Client: What is the target, and where does the binder sit?

Consultant: It is an anti-sigma factor antagonist from Bacteroidota, possibly a single domain of it. The site is mostly helical, with hydrophobic side chains bordered by polar and positively charged ones.

Client: Here is the target: MDFNYNISNKGNYAIVEMSGNLIDKNQATPLLEDIQALIDKGINSFVISMENFRYLNSNGLNVLVNILTKSRKNGGDTTICCISDKIKELLIITKLNTVFTITEDLPAAISQFQN

And the starting minibinder: MSRSERARARILEIAAAAAGGNPAERRRFIRFLIRRLFRLIRELERNPDGDDEEEELFEELQLVLKLIQFFYRMQ

Co-folded model of the target and the binder:
């Protein structure tokens, strides 16, 4: 099962577009390395768009938490948008919906980091 | 055996007992797991990047997340 992502650096935040399936944490090793490189440059806030994303399990949730905690310990925050009903349920049952900022669409998520 | 390995082993023992219990016992274990999850998140937020303990915390986080989903499906 494939996992793909694209990162757009916006200066004070970055947009991470995720697609495919995230079921093994090793699928996200390049993503986490790219996130760390951005943090090393002082970009600590992220919007994760899941519009074309199909499925994640507990390994995928672990990756999302990894991004969140890296962001927060460096003074930023992480917003998730465009989640499916299935992913929304996973966030609710784990109570991670209370930890992440979740918006319906990308423009709403971007507004979290705009002046 | 590391402290984290012992912690994971202990959680699995309690999980086995909860799986054989009544629905109220399973719901109490889910609440315990959620409290543990939030504790792990706070620990990760305070842990320096690249610290040796960070990987151990994510391994425990993985187990906790997996068990929450498992027990939720049992309800």
């Amino acid at each position: 099962m494939d996992f793909n992502y694209n990162i757009s650096n916006k200066g004070n935040y970055a947009i991470v577009e995720m697609s495919g399936n995230l079921i093994d944490k090793n699928q996200a090793t390049p993503l986490l390395e790219d996130i760390q490189a951005l943090i090393d440059k002082g970009i600590n806030s992220f919007v994760i768009s899941m519009e074309n994303f199909r499925y994640l399990n507990s390994n995928g949730l672990n990756v999302l938490v990894n991004i969140l905690t890296k962001s927060r310990k460096n003074g930023g925050d992480t917003t998730i948008c465009c989640i499916s009903d299935k992913i929304k349920e996973l966030l609710i049952i784990t109570k991670l919906n209370t930890v992440f900022t979740i918006t319906e669409d990308l423009p709403a998520a971007i507004s979290q980091f705009q002046n | 055996m590391s402290r984290s390995e012992r912690a994971r082993a202990r959680i699995l023992e309690i999980a086995a007992a909860a799986a054989g219990g009544n629905p109220a016992e399973r719901r109490r274990f889910i609440r315990f797991l959620i409290r543990r999850l939030f504790r792990l998140i706070r620990e990760l937020e305070r842990n320096p990047d690249g610290d040796d303990e960070e990987e151990e915390l994510f391994e425990e986080l993985q187990l906790v997340l997996k068990l929450i989903q498992f027990f939720y499906r049992m309800q």

Consultant: All structures and outcomes here come from prediction, so real binding may differ. Mutations are the binder's, and each variant is compared with the reference, the best design so far.

Client: What does L37K/N47T do?

Consultant: Binder L37, in helix 2, rests on target T94 and L96, and loop residue N47 makes a backbone hydrogen bond with target K73. Predicted affinity rises, making this the reference. T47 keeps that bond, while K37 keeps the packing and also hydrogen-bonds to the target's K95 backbone. Lysine's long stem and polar tip may suit this spot, though neither mutation is isolated.

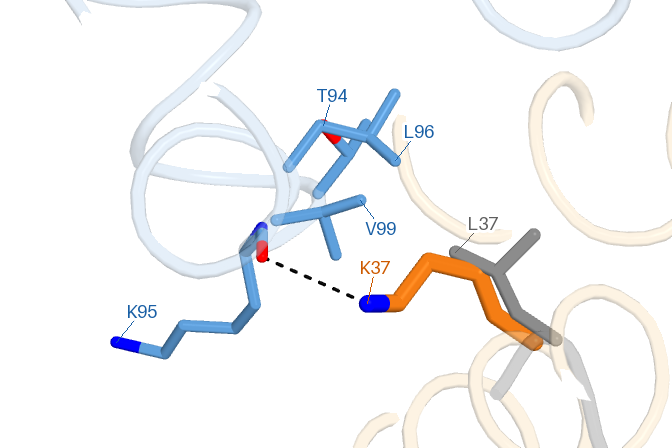
L37K beside target T94, K95, L96 and V99, with the old side chain gray, the new orange and target residues blue. Each close-up shows one of several predicted models, with close polar atoms joined by dashes; the text goes by what most predictions agree on, which may be fewer bonds.

Client: And F38Y/E55F/L61A?

Consultant: Binder F38 lies against target K95 and V99. In helix 3, E55 grazes target K25, and L61 meets target N62 and V65. The modelled interface deteriorates. Y38 adds hydrogen bonds to target K95 and T98, but F55 finds no steady partner and A61 hardly reaches the surface. Lost packing probably outweighs the new bonds.

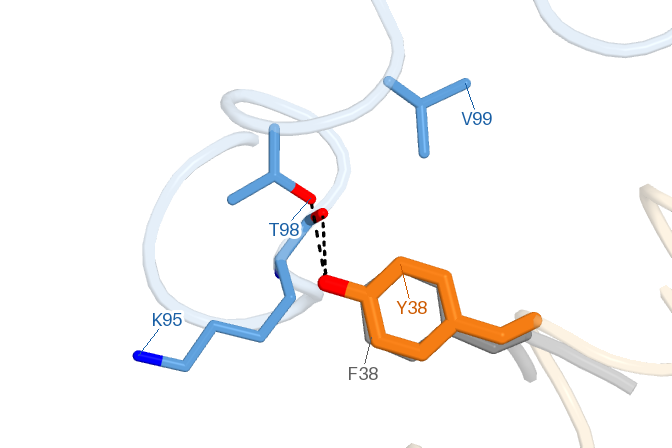
F38Y with target K95, T98 and V99.

Client: What about E54I/I68T?

Consultant: Binder E54 forms a salt bridge with target K73, and I68 sits on target T94. Predicted affinity falls sharply. I54 cannot pair with lysine, while T68 still touches T94 but offers less nonpolar surface. Either could be responsible.

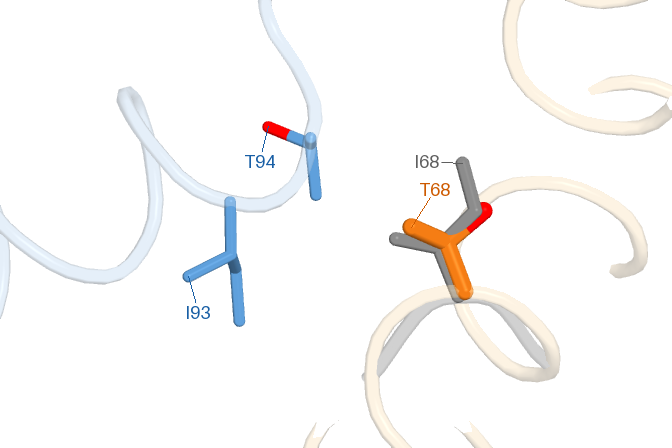
I68T near target I93 and T94.

Client: How does E45D/E55N/F58Y fare?

Consultant: Binder E45 touches target T69 and pairs with R72, and E55 skims target K25. F58 covers target N62, V65 and N66, with a backbone hydrogen bond to N62. Here the modelled interface deteriorates. D45 keeps the salt bridge but leaves T69, and N55 has no stable contact. Y58 hydrogen-bonds to target N66 and T69 but leaves V65, perhaps a poor exchange.

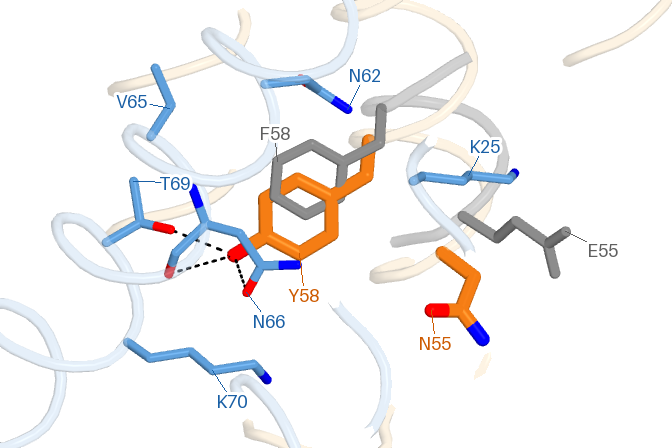
F58Y and E55N with target K25, N62, V65, N66 and T69.

Client: And E55K/F58Y?

Consultant: Binder E55 is at the rim by target K25, and F58 on target N62, V65 and N66. Predicted affinity falls. K55 engages nothing steadily, and Y58 again trades V65 packing for hydrogen bonds. That points toward tyrosine, although both variants also remove E55.

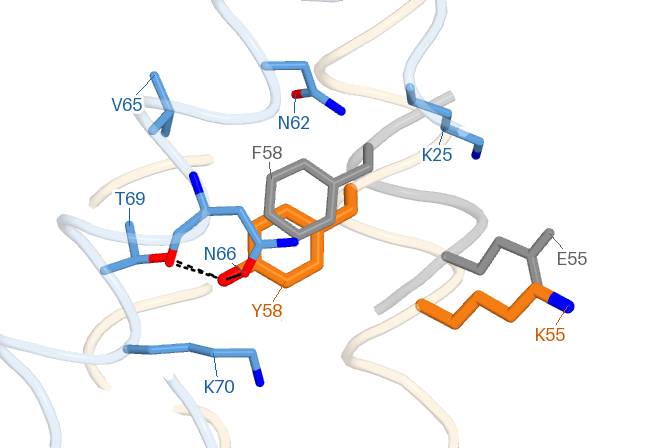
F58Y and E55K with target K25, N62, V65, N66 and T69.

Client: What happens with I41G/E54D?

Consultant: Binder I41 leans on target V99, and E54 pairs with target K73. The modelled interface deteriorates severely, and the binder cannot be placed reliably enough to read its contacts. Glycine removes a hydrophobic side chain and may loosen helix 2, while aspartate shortens the acid's reach.

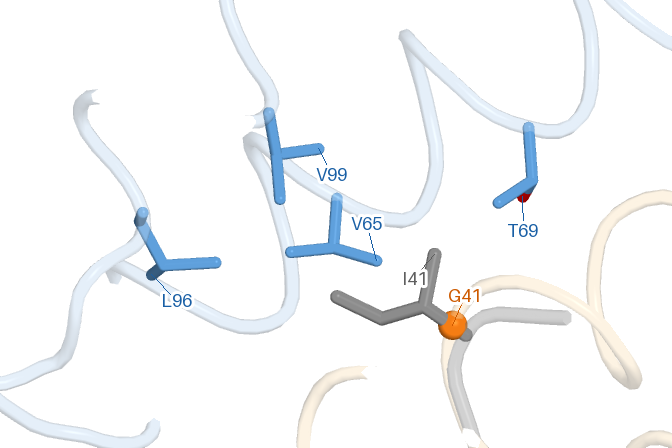
I41G laid onto the reference's pose, near target V65, T69, L96 and V99.

Client: Next is I14M/E45L/Q62N.

Consultant: Binder I14, in helix 1, has no steady target contact. E45 meets target T69 and R72, and Q62 touches target S58 and N59, hydrogen-bonding to S58. Predicted affinity rises, and this becomes the reference. M14 stays off the interface, and binder N62 keeps the S58 bond. L45 packs against T69 and R72, suggesting that nonpolar contact can replace the salt bridge, though no single mutation can be credited.

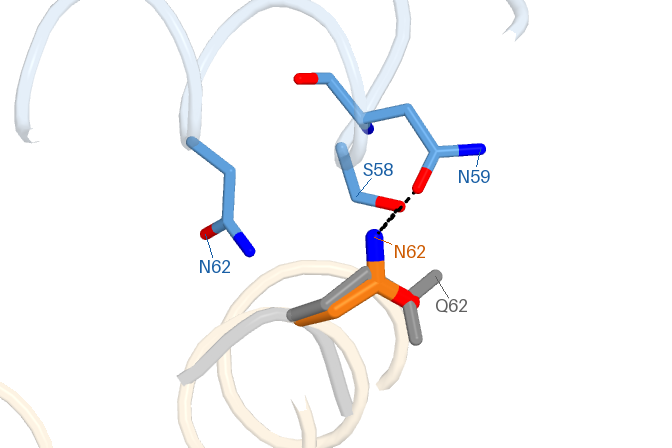
Q62N with target S58, N59 and N62.

Client: What of I34L/L44I?

Consultant: In helix 2, I34 contacts target K95, and L44 has a backbone hydrogen bond with target K73. Predicted affinity holds about level, so the reference stays. L34 adds target T94, and I44 adds T69 while keeping the bond. These similar side chains seem interchangeable here.

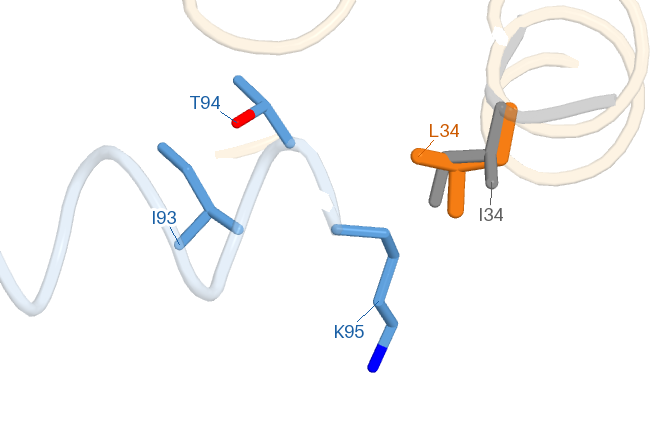
I34L beside target I93, T94 and K95.

Client: And K66H/Y72H?

Consultant: Binder K66 only brushes target S58, while Y72 lies on target I93. The modelled interface is essentially unchanged. Both histidines reproduce those contacts, so a smaller ring apparently suffices against I93.

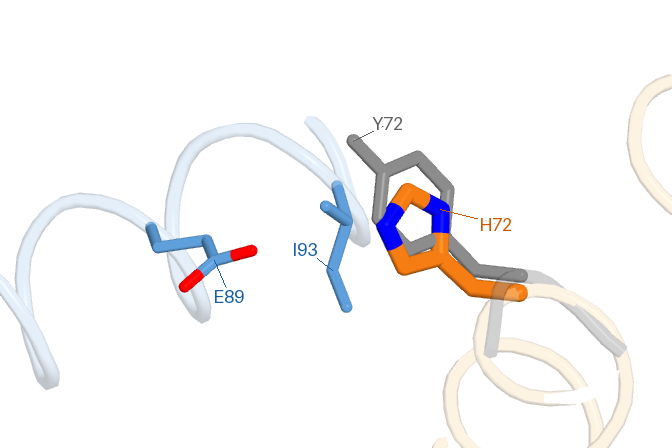
Y72H with target E89 and I93.

Client: Does A7S/E59D matter?

Consultant: Binder A7 is off the interface, and E59 forms a salt bridge with target K25. Predicted affinity hardly moves. S7 stays clear and D59 barely reaches K25, so that bridge seems dispensable.

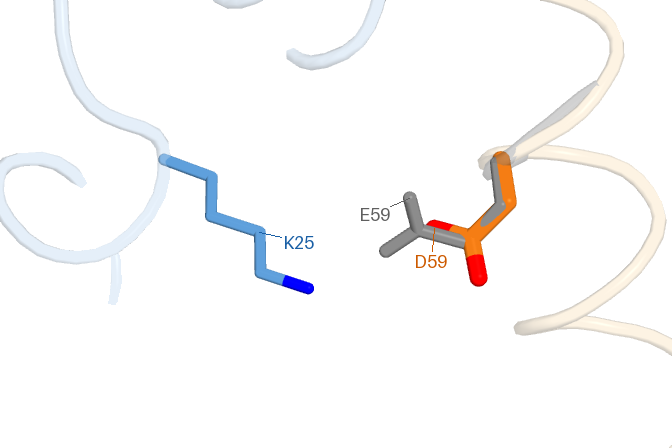
E59D and target K25.

Client: How about L45V/L61T/N62A?

Consultant: Binder L45 rests on target T69 and R72, L61 on target N62 and V65, and binder N62 hydrogen-bonds to target S58. The modelled interface deteriorates. V45 keeps its neighbours and adds target K73, but T61 only grazes its partners, and A62 touches target N62 without bonding to S58. Helix 3 probably fits less closely.

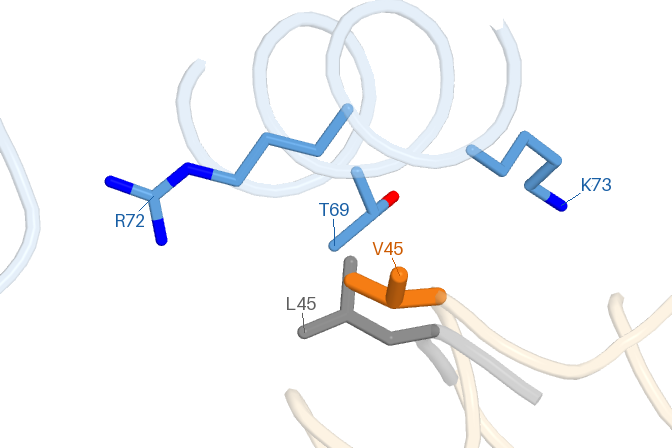
L45V with target T69, R72 and K73.

Client: Then L44A/F58L/L61I?

Consultant: Binder L44 has its backbone bond with target K73, while F58 and L61 share target N62 and V65, with F58 also on N66. Predicted affinity falls. A44 scarcely touches the target, L58 stops packing against N62 and V65, and I61 retains only V65. Thinner hydrophobic coverage is the likely cause.

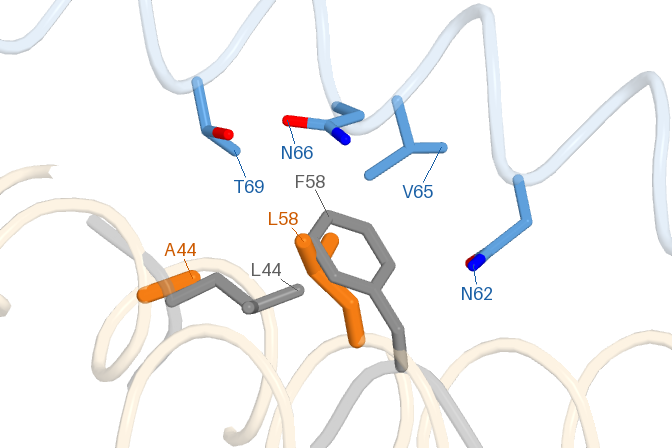
F58L and L44A with target N62, V65, N66 and T69.

Client: What does L45V/F58Y give?

Consultant: Binder L45 contacts target T69 and R72, and F58 spans target N62, V65 and N66. The result is a fall in predicted affinity. V45 adds target K73, while Y58 bonds to N66 and T69 but abandons V65. All the tyrosine variants share that loss, suggesting phenylalanine fits better, though valine may also cost something.

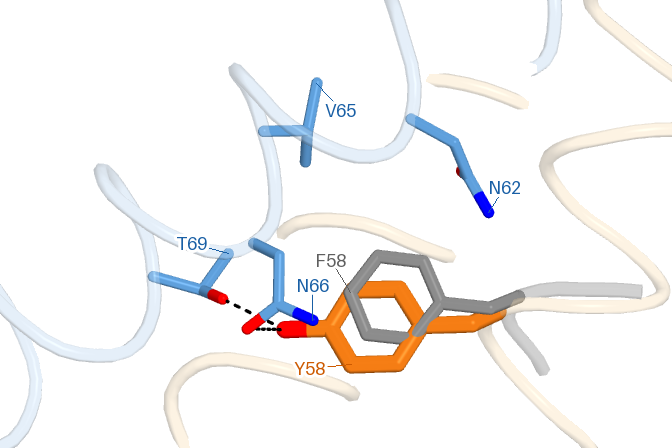
F58Y with target N62, V65, N66 and T69.

Client: And A7S/L44I?

Consultant: Binder A7 has no steady partner, and L44 bonds through backbone with target K73. The modelled interface stays much the same. S7 remains uninvolved, and I44 adds target T69 as binder L45 leaves R72, perhaps an even exchange.

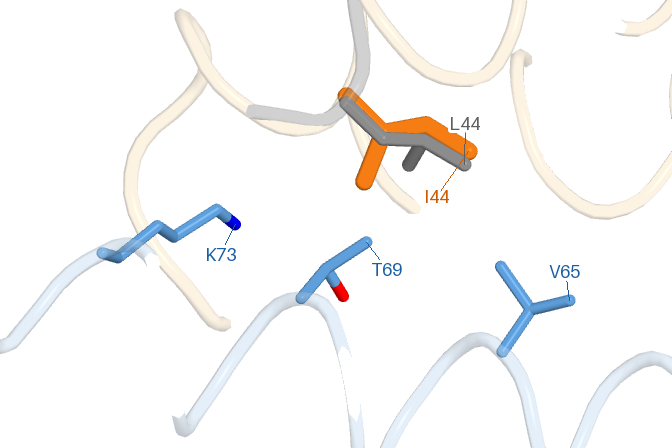
L44I near target V65, T69 and K73.

Client: What about E59T/L61I/I68M?

Consultant: Binder E59 pairs with target K25, L61 meets target N62 and V65, and I68 contacts target T94. The modelled interface deteriorates. T59 loses the bridge, M68 stays on T94, and I61 slips off V65. Since that bridge seems dispensable, I suspect position 61, where every replacement reduces packing, without excluding 68.

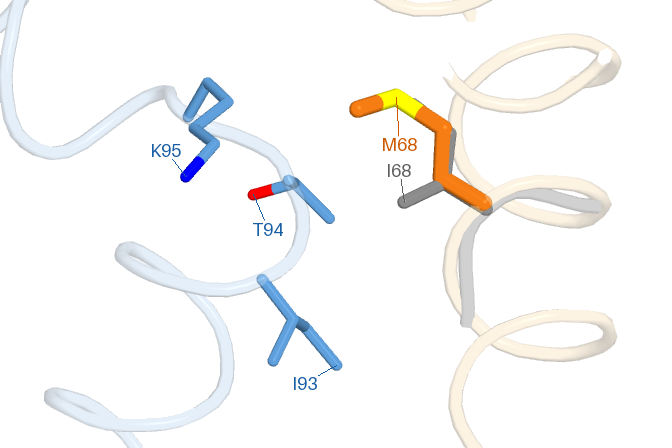
I68M beside target I93, T94 and K95.

Client: And F38L/D49E?

Consultant: Binder F38 lies on target K95 and V99, and loop residue D49 pairs with target K70 and K73. Predicted affinity is about the same. L38 loses steady contact, while E49 keeps both bridges and packs against K70. Either the ring matters little or other contacts compensate.

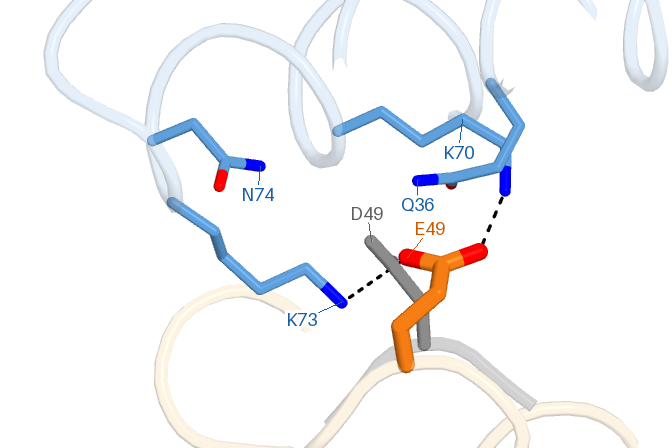
D49E with target Q36, K70, K73 and N74.

Client: Which design is best overall?

Consultant: The one carrying I14M/L37K/E45L/N47T/Q62N, with a confidently modelled interface and higher predicted affinity than the start.

Its sequence is: MSRSERARARILEMAAAAAGGNPAERRRFIRFLIRRKFRLIRELLRTPDGDDEEEELFEELNLVLKLIQFFYRMQ

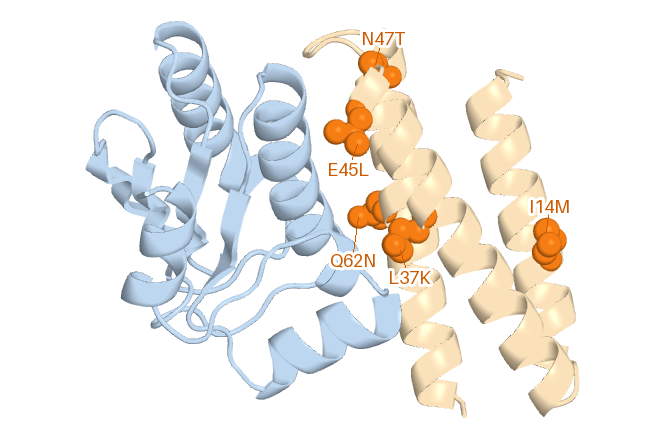
The final complex, target pale blue and binder pale orange, with side chains that differ from the start as orange spheres.

Client: So what does this target want?

Consultant: The predictions favor hydrophobic coverage with polar contacts around it, though combined mutations make each preference an inference. Binder F58 and L61 cover target N62 and V65, L45 meets target T69 and R72, and I68 sits on target T94. Binder K37 suits target T94 through L96, binder N62 bonds to target S58, and the acids at binder 49 and 54 face target K70 and K73.

Leucine or isoleucine serves at binder 34 and 44, and positions 7, 66 and 72 tolerate the swaps tried. The predictions argue against replacing F58 or L61, even with close relatives, and for keeping I41, E54 and I68, which are altered in the largest setbacks. Avoid giving up packing merely to add hydrogen bonds.